Designing a minibinder against an anti-sigma factor antagonist

The site studied here, on an anti-sigma factor antagonist from Planctomycetia, posed a problem of mixed chemistry. Its mostly helical surface set leucine, isoleucine and valine beside small residues, hydroxyl groups and several charged side chains. A binder covering such a surface gains by burying nonpolar atoms, but pays for each polar group that it strips of water and leaves without a partner. All structures and binding outcomes described here were predicted by computer rather than measured.

The target sequence was: MTNTKRIDVSESASVTVVRFKDSKIIDPESIQELGAELFDLIEQDDRKKLVLNFSDIEFLSSAALGKLITFDKKAKRAGSRLILTNISPEIFQVFAITNLDKLFEIKDTEADGLAVL

The starting binder, 75 residues long, was: MSILEEVKEMAKEYKKKYSDPIFKDILVYIGAVIYAAEEDPSDDDDKLLERALKILKEIENYENNPEEFRKKLSQ

The binder lay with its second helix across the site. Each mutant carried one or more swaps and was compared with the template, meaning the best design up to that point.

The first mutant, N61S, changed an asparagine in the binder's third helix that had no lasting contact with the target. The swap was computed to be favorable, and this mutant became the template. The serine made no lasting contact either, although elsewhere binder D40 now rested against target K73, and binder R70 against target I97. Any effect was presumably indirect.

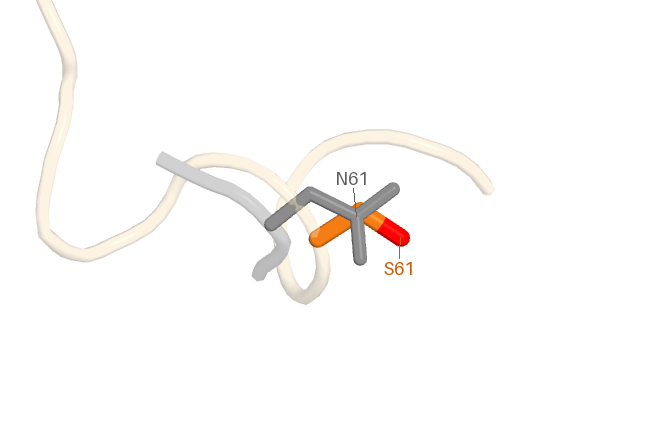
The N61S swap, with the old side chain in gray and the new one in orange; target residues, blue in close-ups, are too distant to appear here. Only one of the repeated predictions is pictured each time, with dashes for its possible hydrogen bonds; only those that persist from model to model count as bonds in the text.

L48Y replaced a third-helix leucine that only grazed target I69. This mutant came out behind in the prediction. The tyrosine reached target L103, but packing was lost between binder E39 and target T70, binder D40 and target K73, and binder R51 and target N99. Making room for the ring may have loosened the surrounding interface.

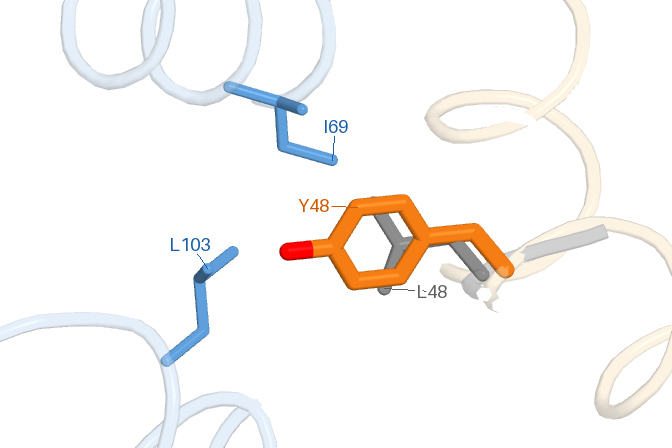
The L48Y swap beside target I69 and L103.

A32I changed an alanine in the middle of the second helix, where its methyl group sat against target S62 and L65. The swap was computed to be strongly unfavorable. The binder could no longer be placed reliably on the target, so there were no new contacts to interpret. Most likely the two proteins approached too closely here to admit a branched side chain.

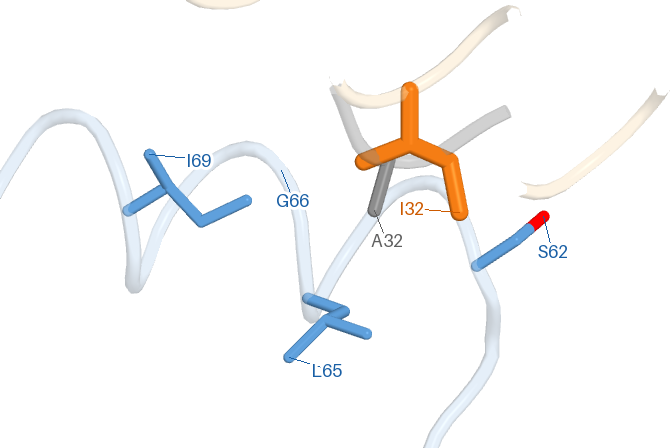
The A32I swap with target S62, L65, G66 and I69.

A32E exchanged the same alanine, next to target S62 and L65, for glutamate. It was expected to reduce affinity. The binder shifted, bringing the glutamate against target G66. Binder D25 left target V94 to hydrogen-bond with S62, and binder Y29 reached target L65 and I69, while binder V28 and Y35 lost their links to target S62 and A63, respectively. Both replacements at position 32 suggested a shortage of room, which the more flexible glutamate perhaps coped with better.

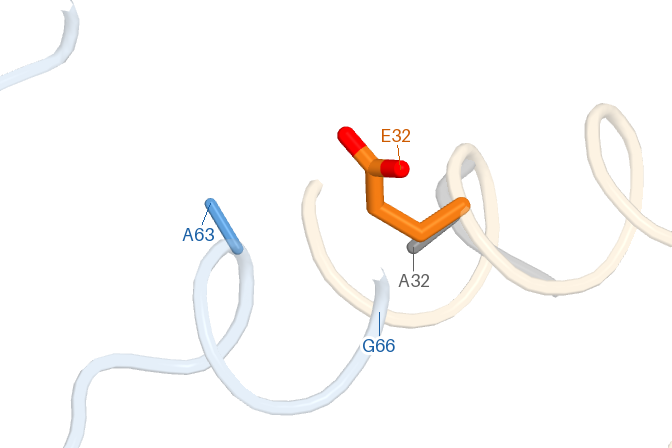
The A32E swap with target A63 and G66, the old binder superimposed on the new pose.

In the third helix, R51T replaced an arginine that hydrogen-bonded to the backbone of target T98 and lay along T98 and N99. The prediction put this mutant behind the template. Threonine kept no regular contact with the target, and binder D25 and R70 came away from target V94 and I97, respectively. It was probably too short to span the gap.

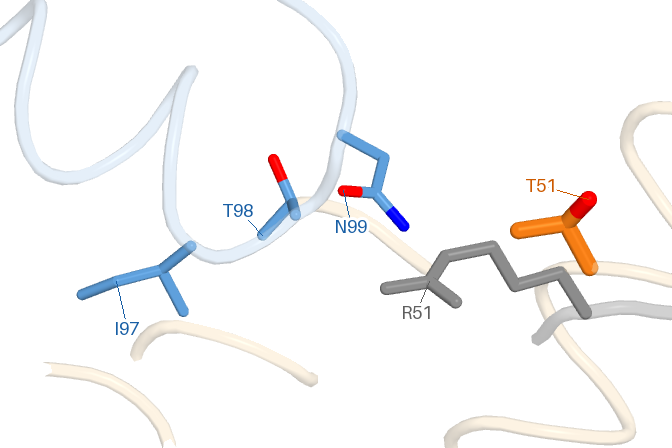
The R51T swap near target I97, T98 and N99.

R51I put a nonpolar side chain in place of that arginine, the partner of target T98 and N99. This swap was also expected to hurt. Isoleucine merely brushed target N99, and binder D40 and R70 lost their packing against target K73 and I97, respectively. Since neither a short polar residue nor a nonpolar one could stand in, the position seemed to need arginine's reach and its ability to donate a hydrogen bond.

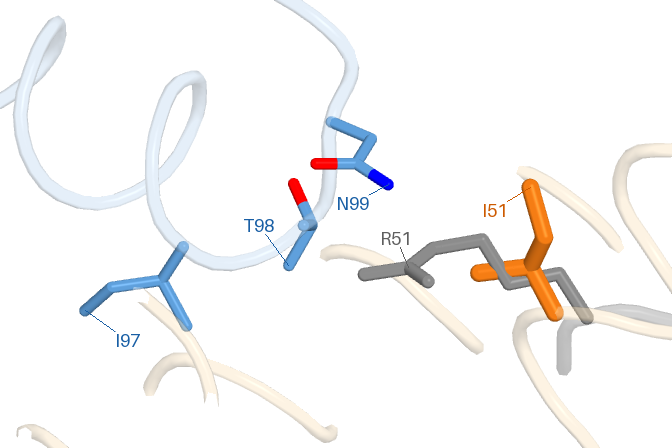
The R51I swap near target I97, T98 and N99.

D45T changed a third-helix aspartate that formed a salt bridge with target K73. The mutant came out far ahead in the prediction and became the template. Threonine hardly met the lysine, but binder L73 and Q75, at the end of the chain, gained backbone hydrogen bonds to target N99. Some packing was given up: binder A36 with target G66, binder D40 with target T70, and binder R51 with target N99. Exposed salt bridges often contribute little, because both charges are already well solvated. Removing this one from an acidic stretch of the binder may have let the chain settle with its tail against the target.

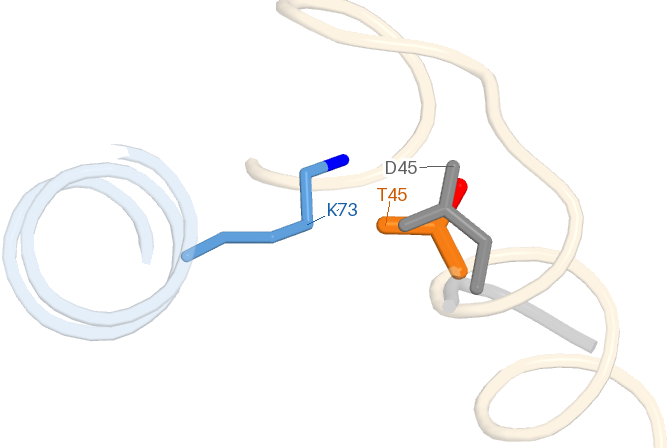
The D45T swap beside target K73.

One position earlier, D44S replaced an aspartate in only glancing contact with target K73. The swap was computed to be about neutral and was not kept. Serine touched the lysine just as lightly, suggesting that this charge mattered little.

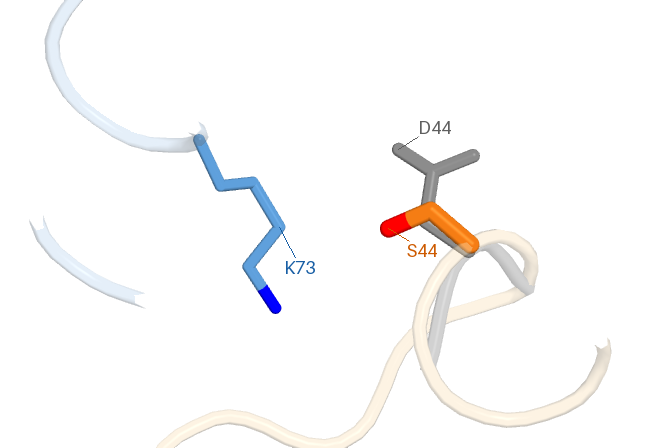
The D44S swap beside target K73.

L27Y altered a second-helix leucine that scarcely reached target S62. The change was expected to reduce affinity. Tyrosine did no more at S62, and the backbone hydrogen bond from binder L73 to target N99 disappeared. The local contacts did not explain the result, though the ring might have disturbed the binder's own packing.

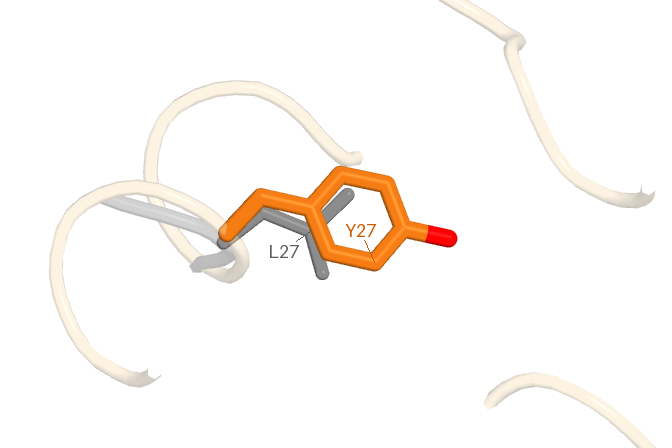
The L27Y swap, with no target residue near enough to be shown.

Y35Q exchanged a second-helix tyrosine that lay over target S62 and A63. The mutant was computed to be unfavorable. Glutamine held on to A63 but not S62. Small target residues leave a fairly flat surface, which a broad ring probably covered better than a slender polar chain.

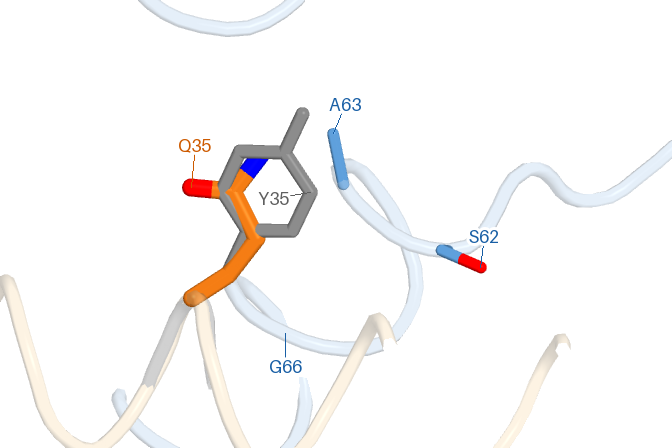
The Y35Q swap with target S62, A63 and G66.

The next mutant combined V28Y and A36T in the second helix. The valine had a backbone hydrogen bond with target S62, and the alanine rested on target I69. Together the swaps came out far behind in the prediction. The tyrosine hydrogen-bonded to the backbone of target L60 and spread over target L60, S61, S62, L65 and V94, while the threonine bonded to the backbone of target G66. Binder D40 regained target T70, but binder E39 lost its hydrogen bond to that residue and its packing against target F39. The added bulk may have pried the helix out of position despite all the new contacts, though neither swap could be blamed alone.

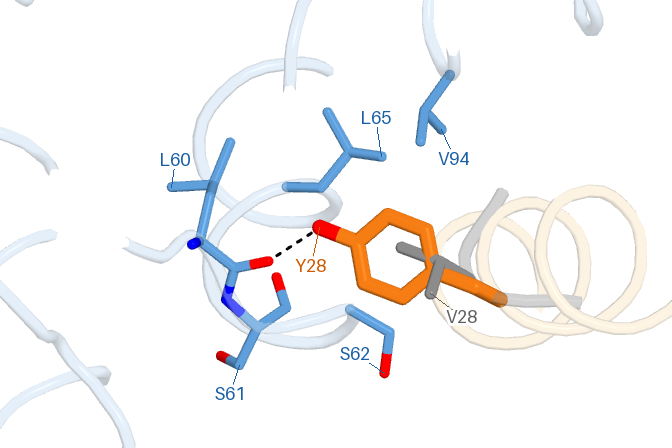
The V28Y swap among target L60, S61, S62, L65 and V94.

A32S and E39H were also made together on the second helix. The alanine touched target S62 and L65, and the glutamate lay against target F39, K67 and T70, with a salt bridge to K67 and a hydrogen bond to T70. The pair was expected to hurt greatly. Serine kept the alanine's contacts, whereas histidine only skimmed target Q32 and K67. Binder Y35 moved from target S62 toward Q32 and K67, binder A36 left target I69, and binder D40 lost its salt bridge to target R77. Losing the glutamate was a plausible cause, but a hydroxyl in the tight space at position 32 could also have contributed.

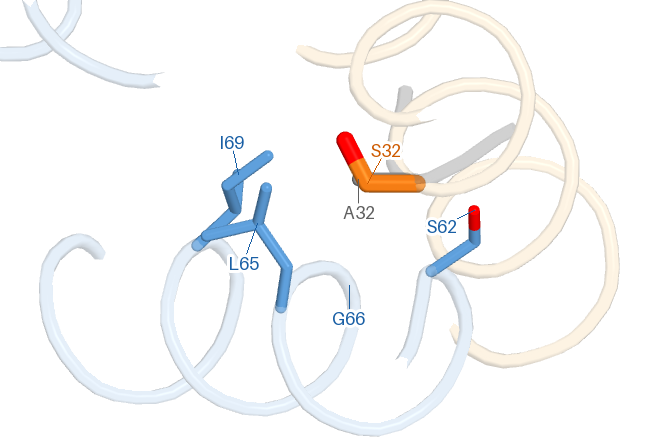
The A32S swap with target S62, L65, G66 and I69.

D40E lengthened an aspartate in the loop after the second helix, which had salt bridges to target K73 and R77 as well as packing and a backbone hydrogen bond with K73. Predicted affinity was essentially unchanged, and the template stayed. Glutamate kept the polar links and added a salt bridge to target K74, but no longer packed against K73. Another exposed ion pair apparently bought little.

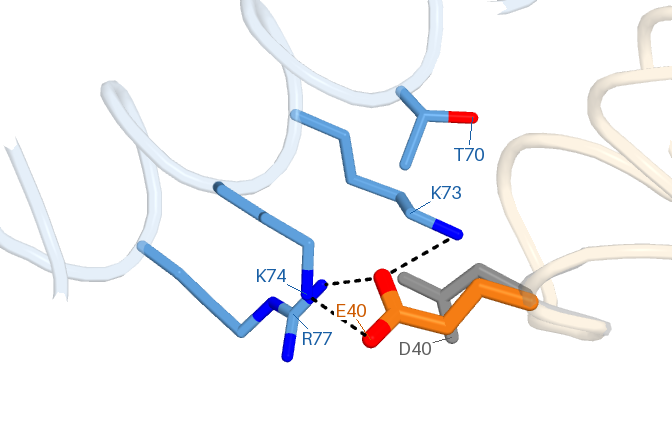
The D40E swap with target T70, K73, K74 and R77.

Y29H changed a second-helix tyrosine that leaned on target T98 and L100. This swap was computed to be highly unfavorable. Histidine touched the same residues and even added a hydrogen bond to T98, so the contacts alone did not account for the drop. A smaller, more polar ring may have been a poor cover for this largely nonpolar patch.

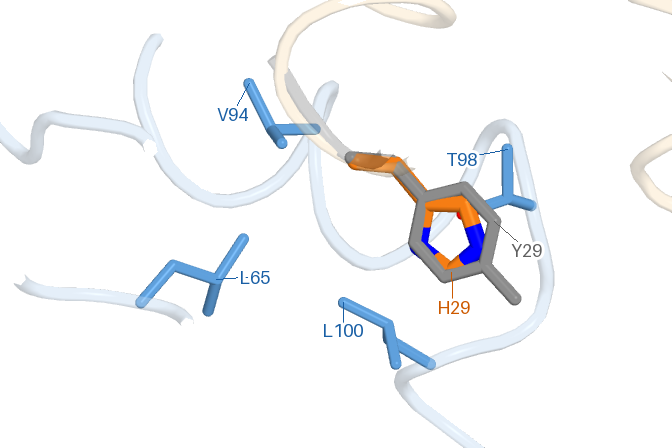
The Y29H swap with target L65, V94, T98 and L100.

D25K and V28L were paired in the early part of the second helix, where the aspartate touched target V94 and the valine had its backbone hydrogen bond with target S62. The combination was expected to enhance affinity, and both swaps entered the template. Lysine formed a salt bridge with target E90 and stretched along target Q93, V94 and I97. Leucine kept the backbone bond and also packed against S62. Lysine's hydrocarbon stem and charged tip seemed well suited to a nonpolar patch bordered by an acid, but the contributions of the two swaps could not be separated.

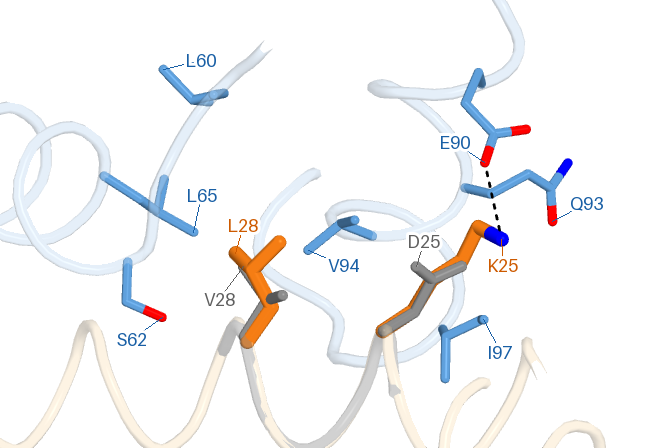
The D25K and V28L swaps with target L60, S62, L65, E90, Q93, V94 and I97.

I26M replaced a second-helix isoleucine that rested on target I97. In the prediction it came out behind. Methionine touched both I97 and T98 of the target, but binder K25 traded its salt bridge with target E90 for a hydrogen bond to Q93. Binder R70 also left target I97, and binder L73 lost its bond to target N99. The stiffer isoleucine may have helped hold these neighbors in place.

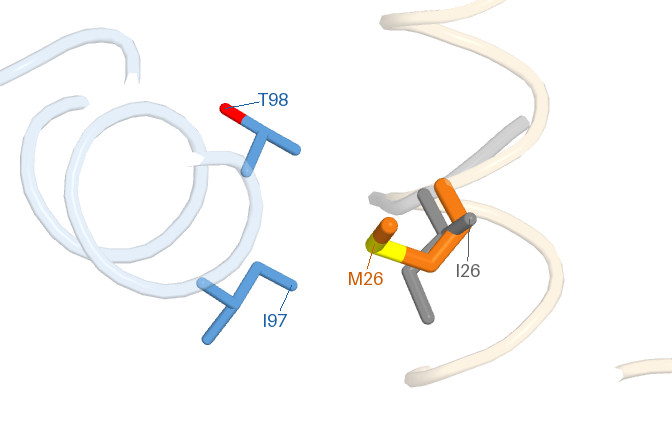
The I26M swap beside target I97 and T98.

D40S returned to the loop aspartate that paired with target K73 and R77. The mutant came out roughly level in the prediction and was not carried forward. Serine gave up those interactions and just brushed target T70, while binder K25 gained a hydrogen bond to target Q93. Taken with D40E, this suggested that the loop's salt bridges added little net binding in the model.

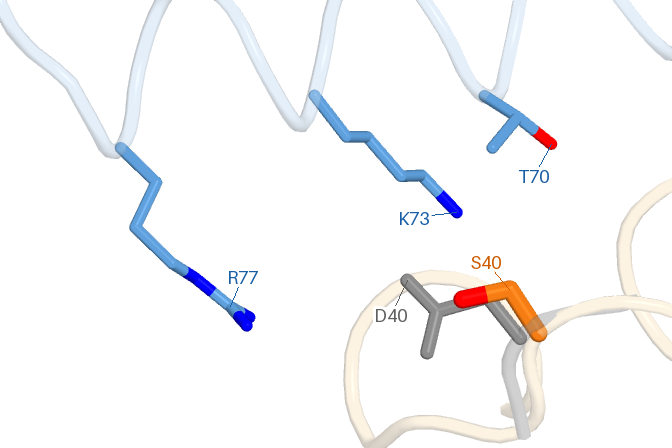
The D40S swap with target T70, K73 and R77.

L73Y changed the leucine in the binder's fourth helix that had a backbone hydrogen bond with target N99. It was expected to reduce affinity sharply. The tyrosine lay against target I97, and the bond to N99 was gone. Binder I22 and R51 gained packing on target I97 and N99, respectively, but binder R70 and S74 lost I97, and binder Y35 lost target S62. The ring probably displaced the end of the helix, which is one way a side chain can undo a backbone interaction.

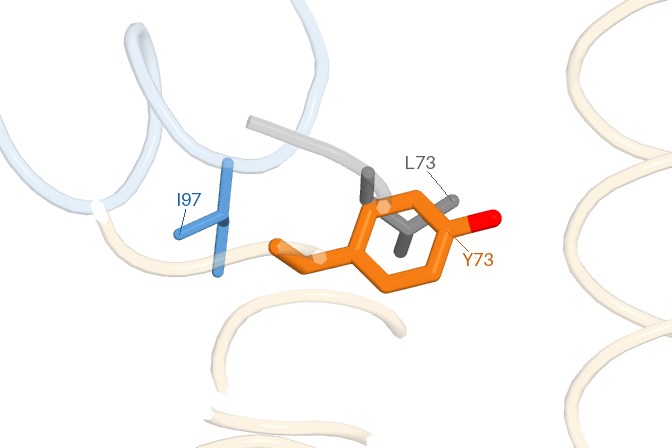
The L73Y swap beside target I97, the old binder superimposed on the new pose.

The best design overall carried D25K, V28L, D45T and N61S. It came out far ahead of the starting binder in the prediction, and its interface was modelled with confidence.

Its sequence was: MSILEEVKEMAKEYKKKYSDPIFKKILLYIGAVIYAAEEDPSDDTDKLLERALKILKEIESYENNPEEFRKKLSQ

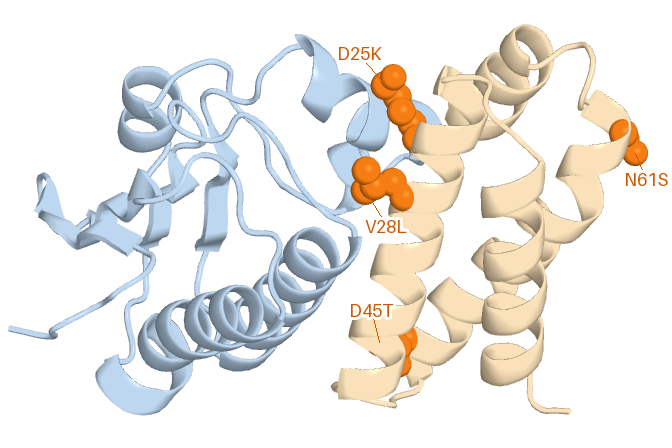
The whole final complex, with the target in pale blue, the binder in pale orange and the side chains that differ from the start as orange spheres.

For this target, the predictions favored a binder whose second helix sat close against the site. That meant a small alanine at binder position 32, facing target S62 and L65, flanked by broad rings: binder Y29 over target T98 and L100, and binder Y35 over target S62 and A63. They also favored lysine at 25, reaching across target V94 to E90, along with leucine at 28, alanine at 36, and glutamate at 39 facing target K67 and T70, although each of these positions was tested only in a double mutant.

Around target I97, T98 and N99, the predictions favored isoleucine at binder position 26, a long hydrogen-bond donor such as arginine at 51, and leucine at 73 with its backbone bond to target N99. Acidic side chains aimed at target K73 and R77 appeared dispensable, since binder positions 40 and 44 each tolerated serine and position 45 did much better with threonine. Serine was preferred at binder position 61, away from the interface. The changes to avoid were larger residues at 32, smaller polar replacements for the tyrosines at 29 and 35, shorter side chains at 51, methionine at 26, and new tyrosines at 27, 48 or 73. An added contact was generally not worth having when established ones were lost with it.